Substitutions in a nanobody designed against a RelE/StbE toxin

The target was a bacterial addiction module toxin of the RelE/StbE family. The site lay mostly on loops and offered histidines, aromatic and aliphatic side chains, and a few charged groups. The binder was a nanobody, a single antibody domain with three variable loops, CDR1 to CDR3. All structures and binding effects here were computed predictions, not measurements.

Target sequence: MLQIHFSKQFKKDYKKILKNKKVLKRLQEVISILAQNKELDKNCYPHFLKGKYQKYQECHVLPDLLLIYRIDNNKLILYLIRISSHSEIFE

Starting nanobody: QVQLQESGGGLVQPGGSLRLSCAASGSIYGFYFNGWYRQAPGKQRELVAAIFSNGQTYYADSVKGRFTISRDNAKNTVYLQMNSLKPEDTAVYYCTARQLGVLVSYWGQGTQVTVSS

The predicted pose of the binder on its target:
Amino acid sequence: MLQIHFSKQFKKDYKKILKNKKVLKRLQEVISILAQNKELDKNCYPHFLKGKYQKYQECHVLPDLLLIYRIDNNKLILYLIRISSHSEIFE
Amino acid sequence: QVQLQESGGGLVQPGGSLRLSCAASGSIYGFYFNGWYRQAPGKQRELVAAIFSNGQTYYADSVKGRFTISRDNAKNTVYLQMNSLKPEDTAVYYCTARQLGVLVSYWGQGTQVTVSS
């Protein structure tokens, strides 16, 4: 079981999601799988980012909703970096 | 650099049909995700339909059964077939694509769809 670290930005993003029970339930399911250090369903399309973000991964919690995270297997920490809609991330 | 171009928008009466096309240009091969968003005046941009490279599709509840997204990999083109159009479908439609490992999405300039009698 990985320890979960919430970034400042993730906490801000998360507040927007609390209002939607269905989205929140799906997000919690994805985070739970990641915290167990288990593979996500292929429908989430988990993948590594390239370049300076190459230690970070991205997945689709929902088709429009993307989670950016990083797993540190040495420290056993799951870093939750950001969750936002498709259009908000490329700012 | 990838560029996306939408086409097929226009004015149509309620109950009519339109087919939007999104053609990709540039040096980029294959996308794992293609989507259609729309934005009506004063509204936020919303995802209407999406298709992943594994064939999985998504439709917003407001368009299920009326819209169909499809992908022609040989032509590097994504289509949105819009049937039984309603005035509520009036918006600028944007196509988007994502490549594995790339943080940002590619977007087209948008095409206007107007459903009015």
């Amino acid at each position: 079981m990985l320890q979960i670290h919430f970034s400042k930005q993730f906490k801000k993003d998360y507040k927007k999601i609390l209002k939607n029970k269905k989205v929140l339930k799906r997000l919690q399911e994805v985070i739970s799988i990641l915290a167990q250090n288990k593979e996500l369903d292929k429908n989430c399309y988990p993948h590594f980012l390239k370049g300076k973000y190459q230690k970070y991964q991205e997945c689709h919690v929902l088709p429009d909703l993307l989670l950016i995270y990083r797993i540190d297997n040495n420290k056993l920490i799951l870093y939750l970096i950001r969750i936002s809609s498709h259009s908000e991330i490329f700012e | 650099q990838v560029q996306l171009q939408e086409s097929g928008g226009g004015l149509v009466q309620p109950g009519g049909s339109l087919r939007l096309s999104c053609a990709a240009s540039g040096s980029i091969y294959g996308f794992y995700f293609n989507g259609w968003y729309r934005q009506a005046p004063g509204k936020q941009r919303e995802l209407v339909a999406a298709i992943f490279s594994n064939g999985q599709t998504y439709y917003a509840d407001s368009v299920k059964g009326r819209f169909t997204i499809s992908r022609d990999n040989a032509k590097n083109t994504v289509y949105l077939q819009m049937n039984s159009l309603k005035p509520e479908d009036t918006a600028v439609y944007y196509c988007t694509a994502r490549q594995l490992g790339v943080l940002v999405s590619y977007w087209g300039q948008g095409t206007q769809v107007t459903v009015s009698s």

Numbering runs sequentially along each chain rather than by an antibody convention. Target residues are always labelled as such, and all others belong to the binder.

In the starting model, CDR1 lay against target His60 and its neighbours, and CDR2 gathered around target Tyr45. CDR3 reached target Glu58, His86 and a hydrophobic patch including Tyr53 and Phe90. Each trial altered the best design so far, called the parent.

Trial 1 made L103M in CDR3, where leucine rested on target Tyr53 and Ile89. Next to the parent, the variant was predicted to bind about equally well, and it was not kept. Methionine touched target Leu49 and Tyr53, apparently trading one hydrophobic contact for another.

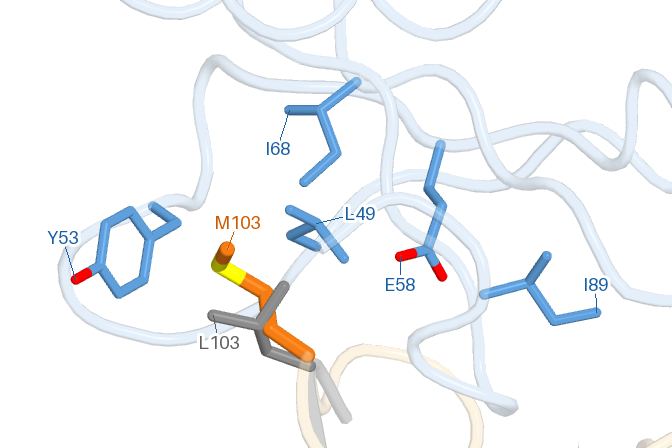
L103M is shown with the old side chain in gray, the new one in orange, and target residues including Leu49, Tyr53 and Ile89 in blue. Here and below, any dashes link polar atoms that lie close in one sampled model; some don't hold up in repeat predictions, and the text doesn't count them.

Trial 2 made S53P+N54D in CDR2. Ser53 had hydrogen-bonded to target Tyr45, and Asn54 lay against that ring. The pair seemed to leave predicted affinity far lower. Asp54 gained a hydrogen bond to target Tyr45, but Pro53 only grazed it, and Gln56 shifted there from target Asn43. Proline, which lacks a hydroxyl and restricts the backbone, may have distorted the loop.

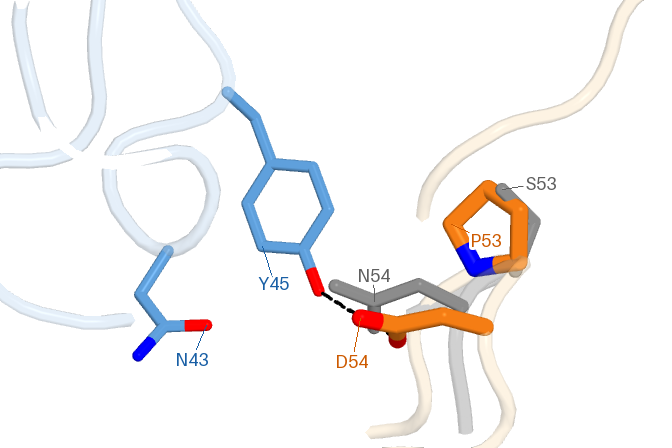
S53P+N54D is shown beside target Asn43 and Tyr45.

Trial 3 made Y32E+S53T. Tyr32 in CDR1 had contacted target Tyr45, His47 and His60, hydrogen-bonding to the last, while Ser53 bonded to target Tyr45. When the pair entered the parent, predicted binding was greatly weakened. The variant could not be placed reliably, so its contacts were unknown. Replacing a broad aromatic surface with a charge was a plausible cause.

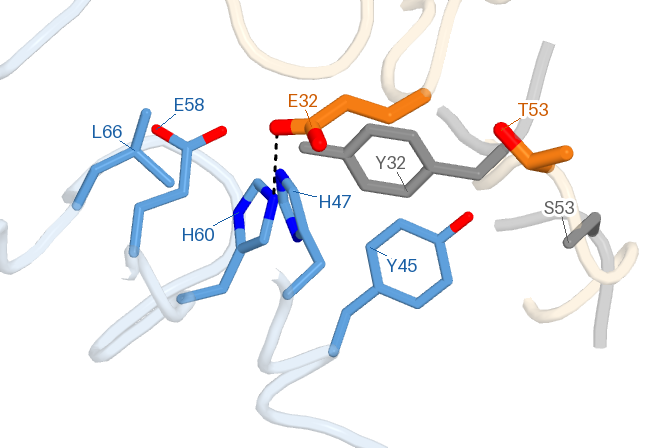
Y32E+S53T is shown with target Tyr45, His47 and His60.

Trial 4 made Q56K+S105V. Gln56 in CDR2 had touched target Asn43, and Ser105 in CDR3 had hydrogen-bonded to target His86. The takeaway was that predicted binding improved, and the variant became the parent. Lys56 hydrogen-bonded to target Asn43, Tyr58 bonded to that residue's backbone, and Val105 settled against target His86 and Phe90. A small hydrophobic side chain may have suited those rings better than a hydroxyl, though either substitution could have supplied the gain.

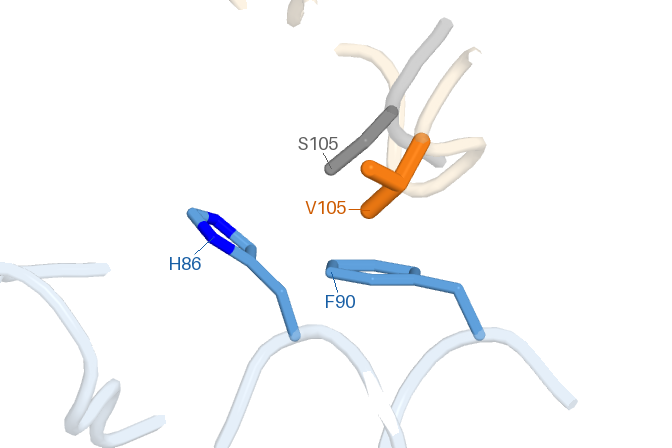
S105V is shown with target His86 and Phe90.

Trial 5 made R98M+L100S in CDR3. Arg98 had formed a salt bridge with target Glu58 and a hydrogen bond with target His86, while Leu100 leaned on target His47. The pair left the binder's predicted hold far looser. No dependable model of the complex emerged. Methionine cannot replace arginine's charge, which made the salt bridge a likely loss, but shrinking Leu100 could also have mattered.

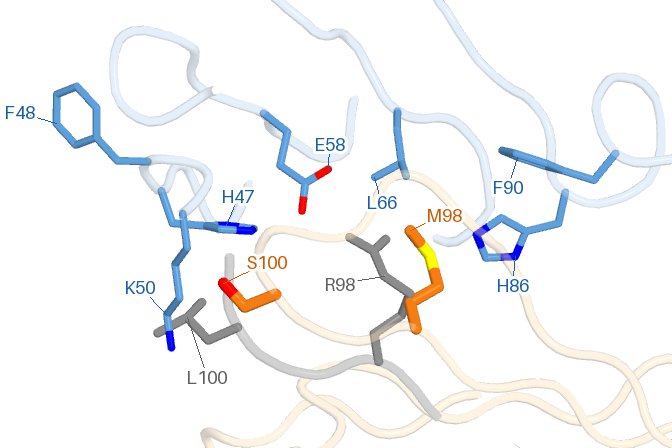
R98M+L100S is shown with target His47, Glu58 and His86.

Trial 6 made N54D alone, changing the asparagine that lay against target Tyr45. Compared with the parent, the variant was predicted to bind better, and it was carried forward. Asp54 kept the packing and added a hydrogen bond to target Tyr45, although Tyr32 and Ser53 lost their contacts with that residue and Tyr58 lost its bond to target Asn43. A carboxylate is a good acceptor for a tyrosine hydroxyl, which probably outweighed those losses. This also cast suspicion on proline in trial 2, although the parents differed.

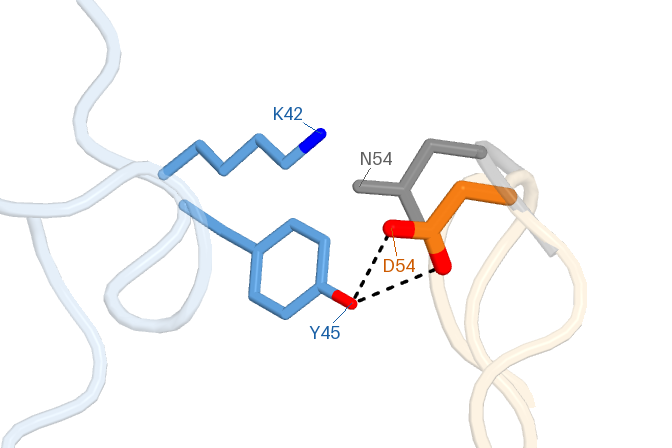
N54D is shown beside target Lys42 and Tyr45.

Trial 7 made F33E+V104L. Phe33 in CDR1 had rested against target His60 and His86, whereas Val104 in CDR3 had no consistent contact in this parent. Computed affinity appeared to fall sharply. Glu33 hydrogen-bonded to both histidines, but Tyr32 and Arg98 lost their own bonds to them, and Leu104 only brushed target Phe90. The glutamate may have displaced existing partners while paying the cost of burying a charge.

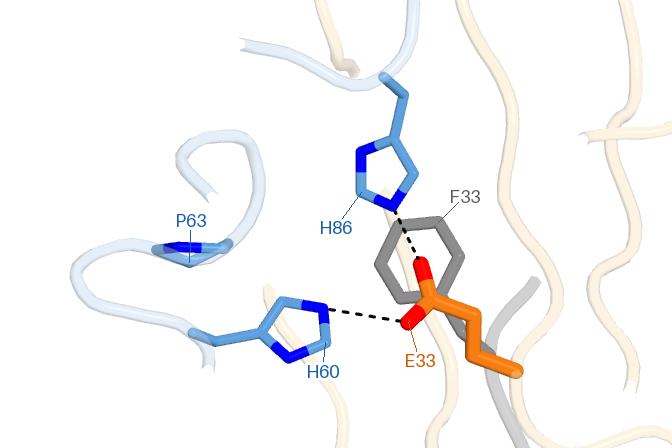
F33E is shown with target His60, Pro63 and His86.

Trial 8 made F33S+K56H, replacing the ring on target His60 and His86 and the lysine bonded to target Asn43. With these introduced, modelled binding was much weaker. Ser33 made no lasting contact, His56 only skimmed target Asn43 and Tyr45, and Arg98 lost its bond to target His86. Serine was probably too small to fill the ring's space, though the lost lysine bond may have contributed.

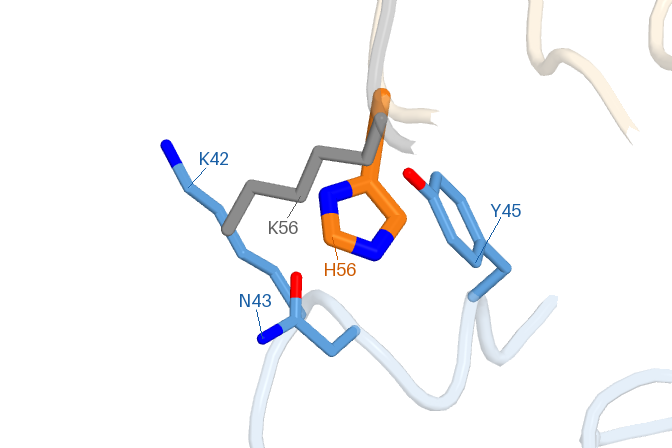
K56H is shown near target Lys42, Asn43 and Tyr45.

Trial 9 made V104Y, where valine had no regular partner on the target. The upshot was that predicted binding held roughly steady, so the parent stayed. Tyrosine found no regular partner either, although neighbouring Leu103 gained contact with target Ile68. Position 104 seemed to have room for a larger side chain.

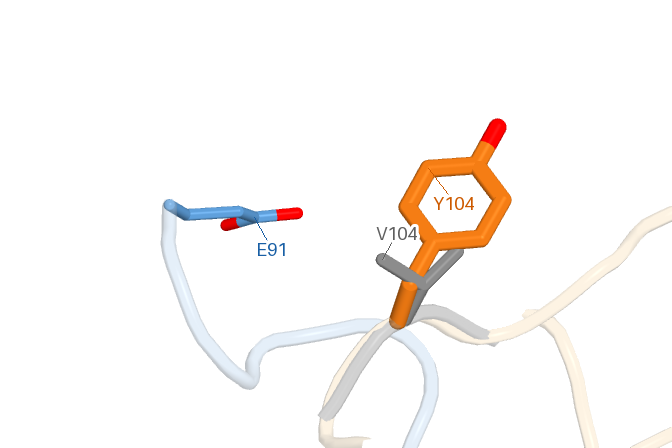
V104Y is shown with target Glu91.

Trial 10 made L103M+V104Y. In this parent Leu103 lay on target Leu49, Tyr53 and Phe90, while Val104 remained unengaged. The pair left the predicted hold tighter, and the variant became the parent. Met103 kept the same partners, Tyr104 lightly touched target Phe90, and Arg98 gained packing against that ring. Neither substitution had helped alone, albeit with L103M tested in an earlier parent. Together they may have adjusted how CDR3 sat on the hydrophobic patch.

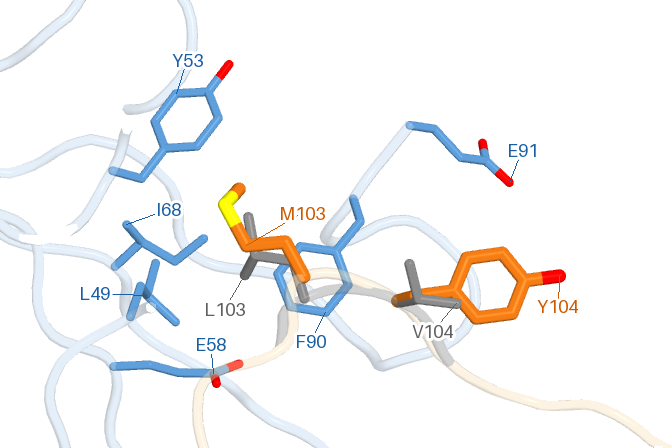
L103M+V104Y is shown with target Leu49, Tyr53 and Phe90.

Trial 11 made F33Y+V105L. Phe33 had contacted target His60 and His86, and Val105 had contacted target His86 and Phe90. Beside the parent, this variant was predicted to bind far worse. Tyr33 retained both histidines, while Leu105 lost target Phe90. That modest change did not readily explain so large a drop, though either bulkier side chain might have crowded the area around target His86.

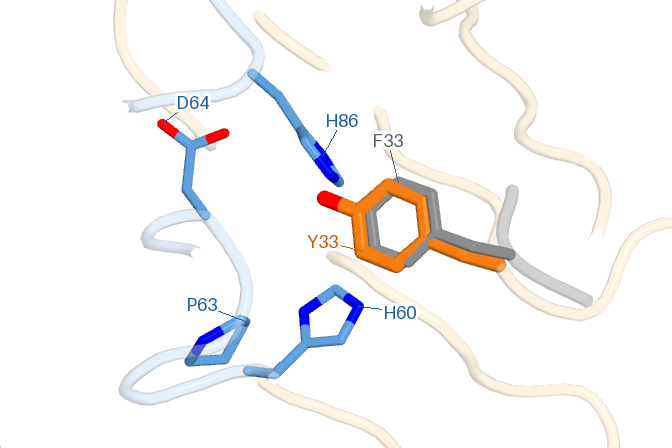
F33Y is shown with target His60, Pro63, Asp64 and His86.

Trial 12 made L100S+V105S, replacing the leucine on target His47 and the valine on target His86 and Phe90. The pair appeared to leave expected affinity much lower. Ser100 still touched target His47, and Ser105 recovered its original hydrogen bond to target His86, but both position 105 and Arg98 lost target Phe90. The restored bond probably could not repay the loss of hydrophobic surface.

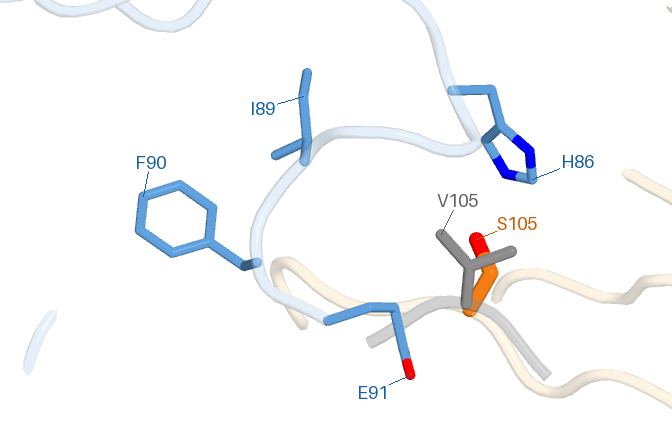
V105S is shown with target His86, Ile89 and Phe90.

Trial 13 made F33L+D54E. Phe33 had lain against target His60 and His86, and Asp54 had bonded to target Tyr45. When both substitutions were introduced, predicted binding weakened greatly. Glu54 preserved aspartate's interactions, but Leu33 made only glancing contact with target His60, Pro63 and His86, and framework Leu47 lost target Pro63. This suggested that leucine was a poor stand-in for a flat ring, although the longer acid was not tested separately.

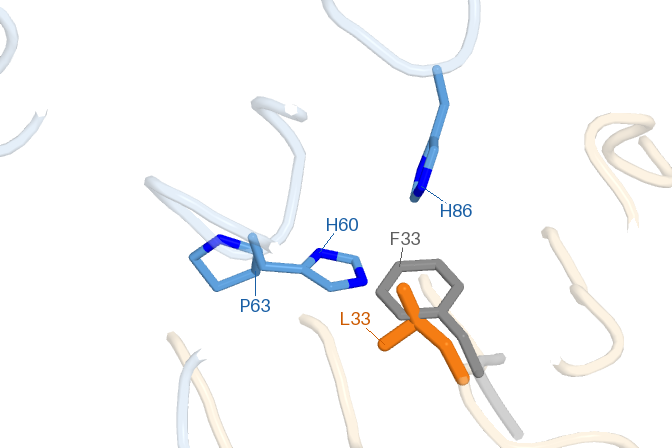
F33L is shown beside target His60, Pro63 and His86.

Trial 14 made Y32G, removing a side chain that lay on target His47 and His60 and hydrogen-bonded to the latter. The result was that predicted binding deteriorated severely. Gly32 had no stable contact, Phe33 slipped off target His60, and Arg98 lost its bond to target His86. New contacts elsewhere, including a backbone bond from Gly101 to target His47, did not compensate. Tyr32 probably both gripped the target and helped position nearby side chains.

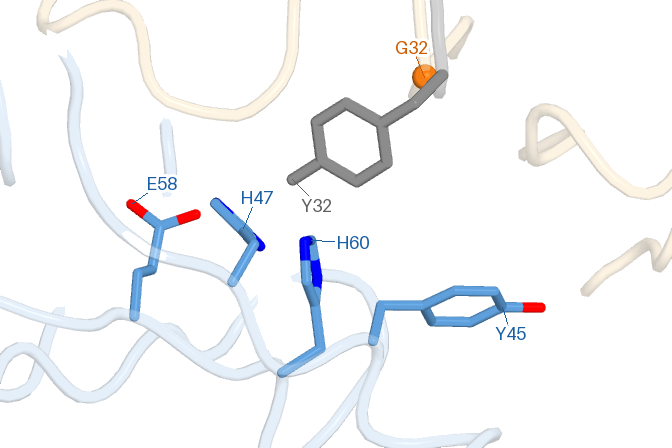
Y32G is shown with target Tyr45, His47, Glu58 and His60.

Trial 15 made F33I+V105L, changing the phenylalanine on target His60 and His86 and the valine on target His86 and Phe90. The pair left the modelled grip much looser. Ile33 scarcely reached the histidines, Leu105 and Arg98 lost target Phe90, and framework Tyr37 and Trp107 lost interactions with target His86. Side-chain shape seemed to matter here, since both replacements were still hydrophobic.

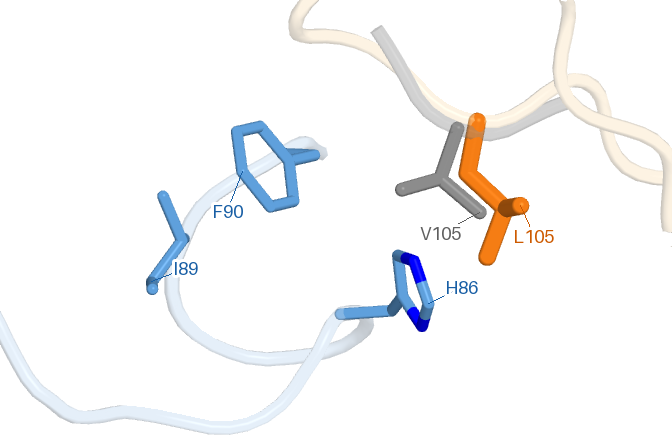
V105L is shown with target His86, Ile89 and Phe90.

Trial 16 made F52I+K56N in CDR2. Phe52 had spanned target Tyr45 and His60, and Lys56 had bonded to target Asn43. Relative to the parent, the variant was expected to bind far worse. Ile52 exchanged target His60 for target Pro63, Asn56 bonded to target Tyr45 instead, and Arg98 and Trp107 lost contact with target His86. The smaller side chains may have shifted the binder enough to disturb the far side of the interface.

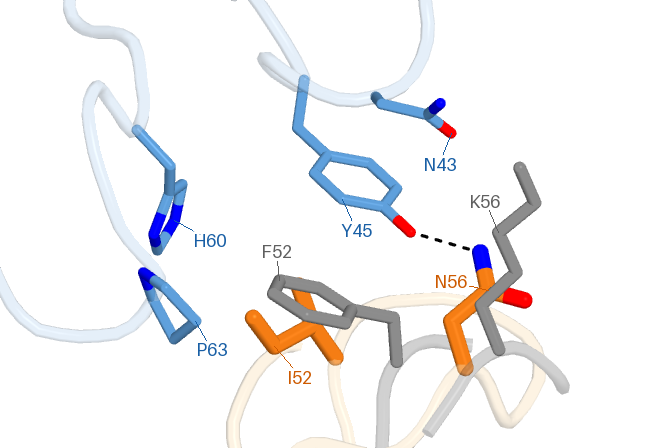
F52I+K56N is shown with target Asn43, Tyr45, His60 and Pro63.

Trial 17 made L100K+M103L. Leu100 had touched target His47, and Met103 had covered target Leu49, Tyr53 and Phe90. Predicted affinity seemed to end up lower. Both new residues kept those partners, and Leu103 added target Ile68, but Arg98 lost target Phe90. This fitted the idea that methionine helped seat CDR3, although the new charge at position 100 could also have been costly.

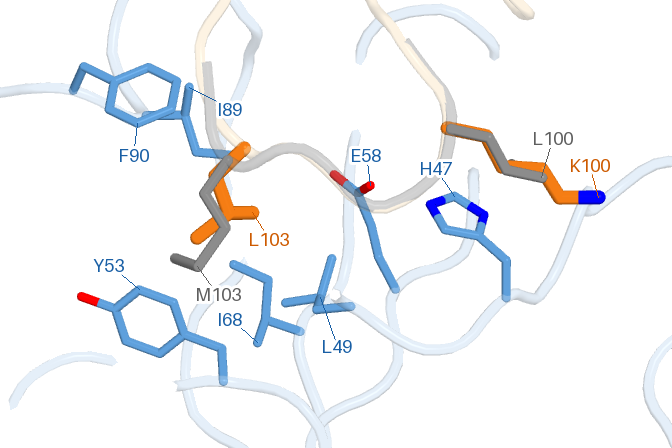
L100K+M103L is shown with target His47, Leu49, Tyr53 and Phe90.

Trial 18 made D54I+Y104I. Asp54 had hydrogen-bonded to target Tyr45, while Tyr104 only grazed target Phe90. Once the pair was placed in the parent, computed binding was far weaker. Ile54 still lay against target Tyr45 but lacked the hydrogen bond, and Ile104 had no persistent contact. The missing bond was a plausible cause, in line with trial 6, though removing Tyr104 may also have undone the gain of trial 10.

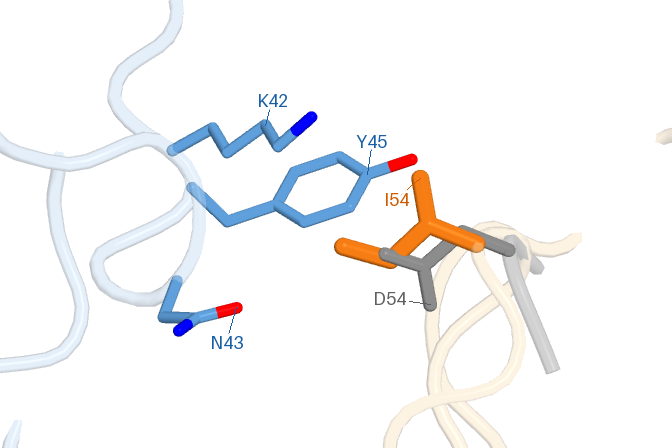
D54I is shown near target Lys42, Asn43 and Tyr45.

Trial 19 made L100I, where leucine rested on target His47. The takeaway was that predicted binding stayed about level, and the parent was retained. Isoleucine kept the same contact, suggesting that this spot tolerated different branching in a hydrophobic side chain of equal size.

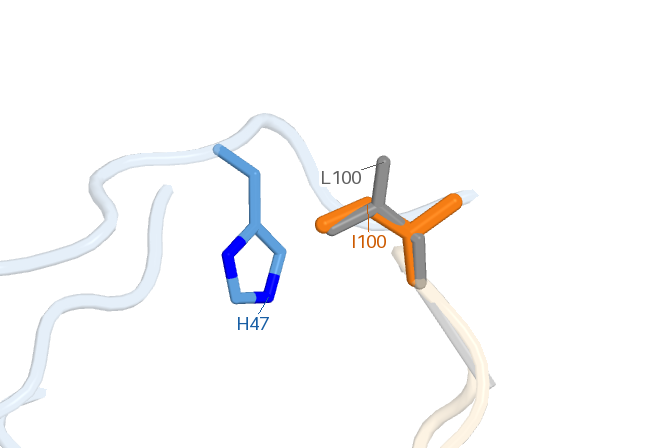
L100I is shown beside target His47.

The best design overall came from trial 10 and carried N54D+Q56K+L103M+V104Y+S105V. It was predicted to bind far better than the starting nanobody, and its interface was modelled with confidence.

Final nanobody: QVQLQESGGGLVQPGGSLRLSCAASGSIYGFYFNGWYRQAPGKQRELVAAIFSDGKTYYADSVKGRFTISRDNAKNTVYLQMNSLKPEDTAVYYCTARQLGVMYVYWGQGTQVTVSS

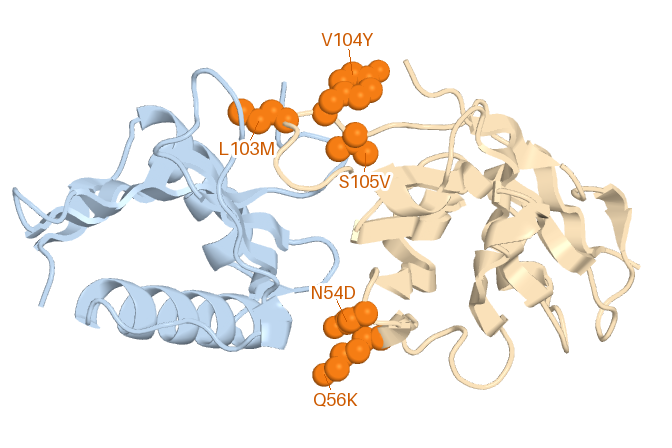
The final complex is shown with the target in pale blue, the binder in pale orange, and the side chains that differ from the start as orange spheres.

The predictions favored an aromatic core of Tyr32, Phe33 and Phe52 around target His60, with Arg98 linking target Glu58 and His86. Only Tyr32 among these was tested alone, but every variant that replaced any of them fared far worse. Framework Tyr37 and Leu47 on target Asp64, and a backbone bond between Gly101 and target Lys50, supported the modelled interface but were never varied.

Around that core, the predictions favored a hydrogen-bond acceptor, Asp54, for target Tyr45 and a long donor, Lys56, for target Asn43. On the hydrophobic patch they favored compact Val105 and flexible Met103 accompanied by Tyr104, while position 100 accepted leucine or isoleucine. Mostly on the evidence of paired substitutions, they argued against shrinking the core rings or making them more polar, removing the charge at 98, placing proline at 53, and exchanging Val105 for a larger or polar side chain.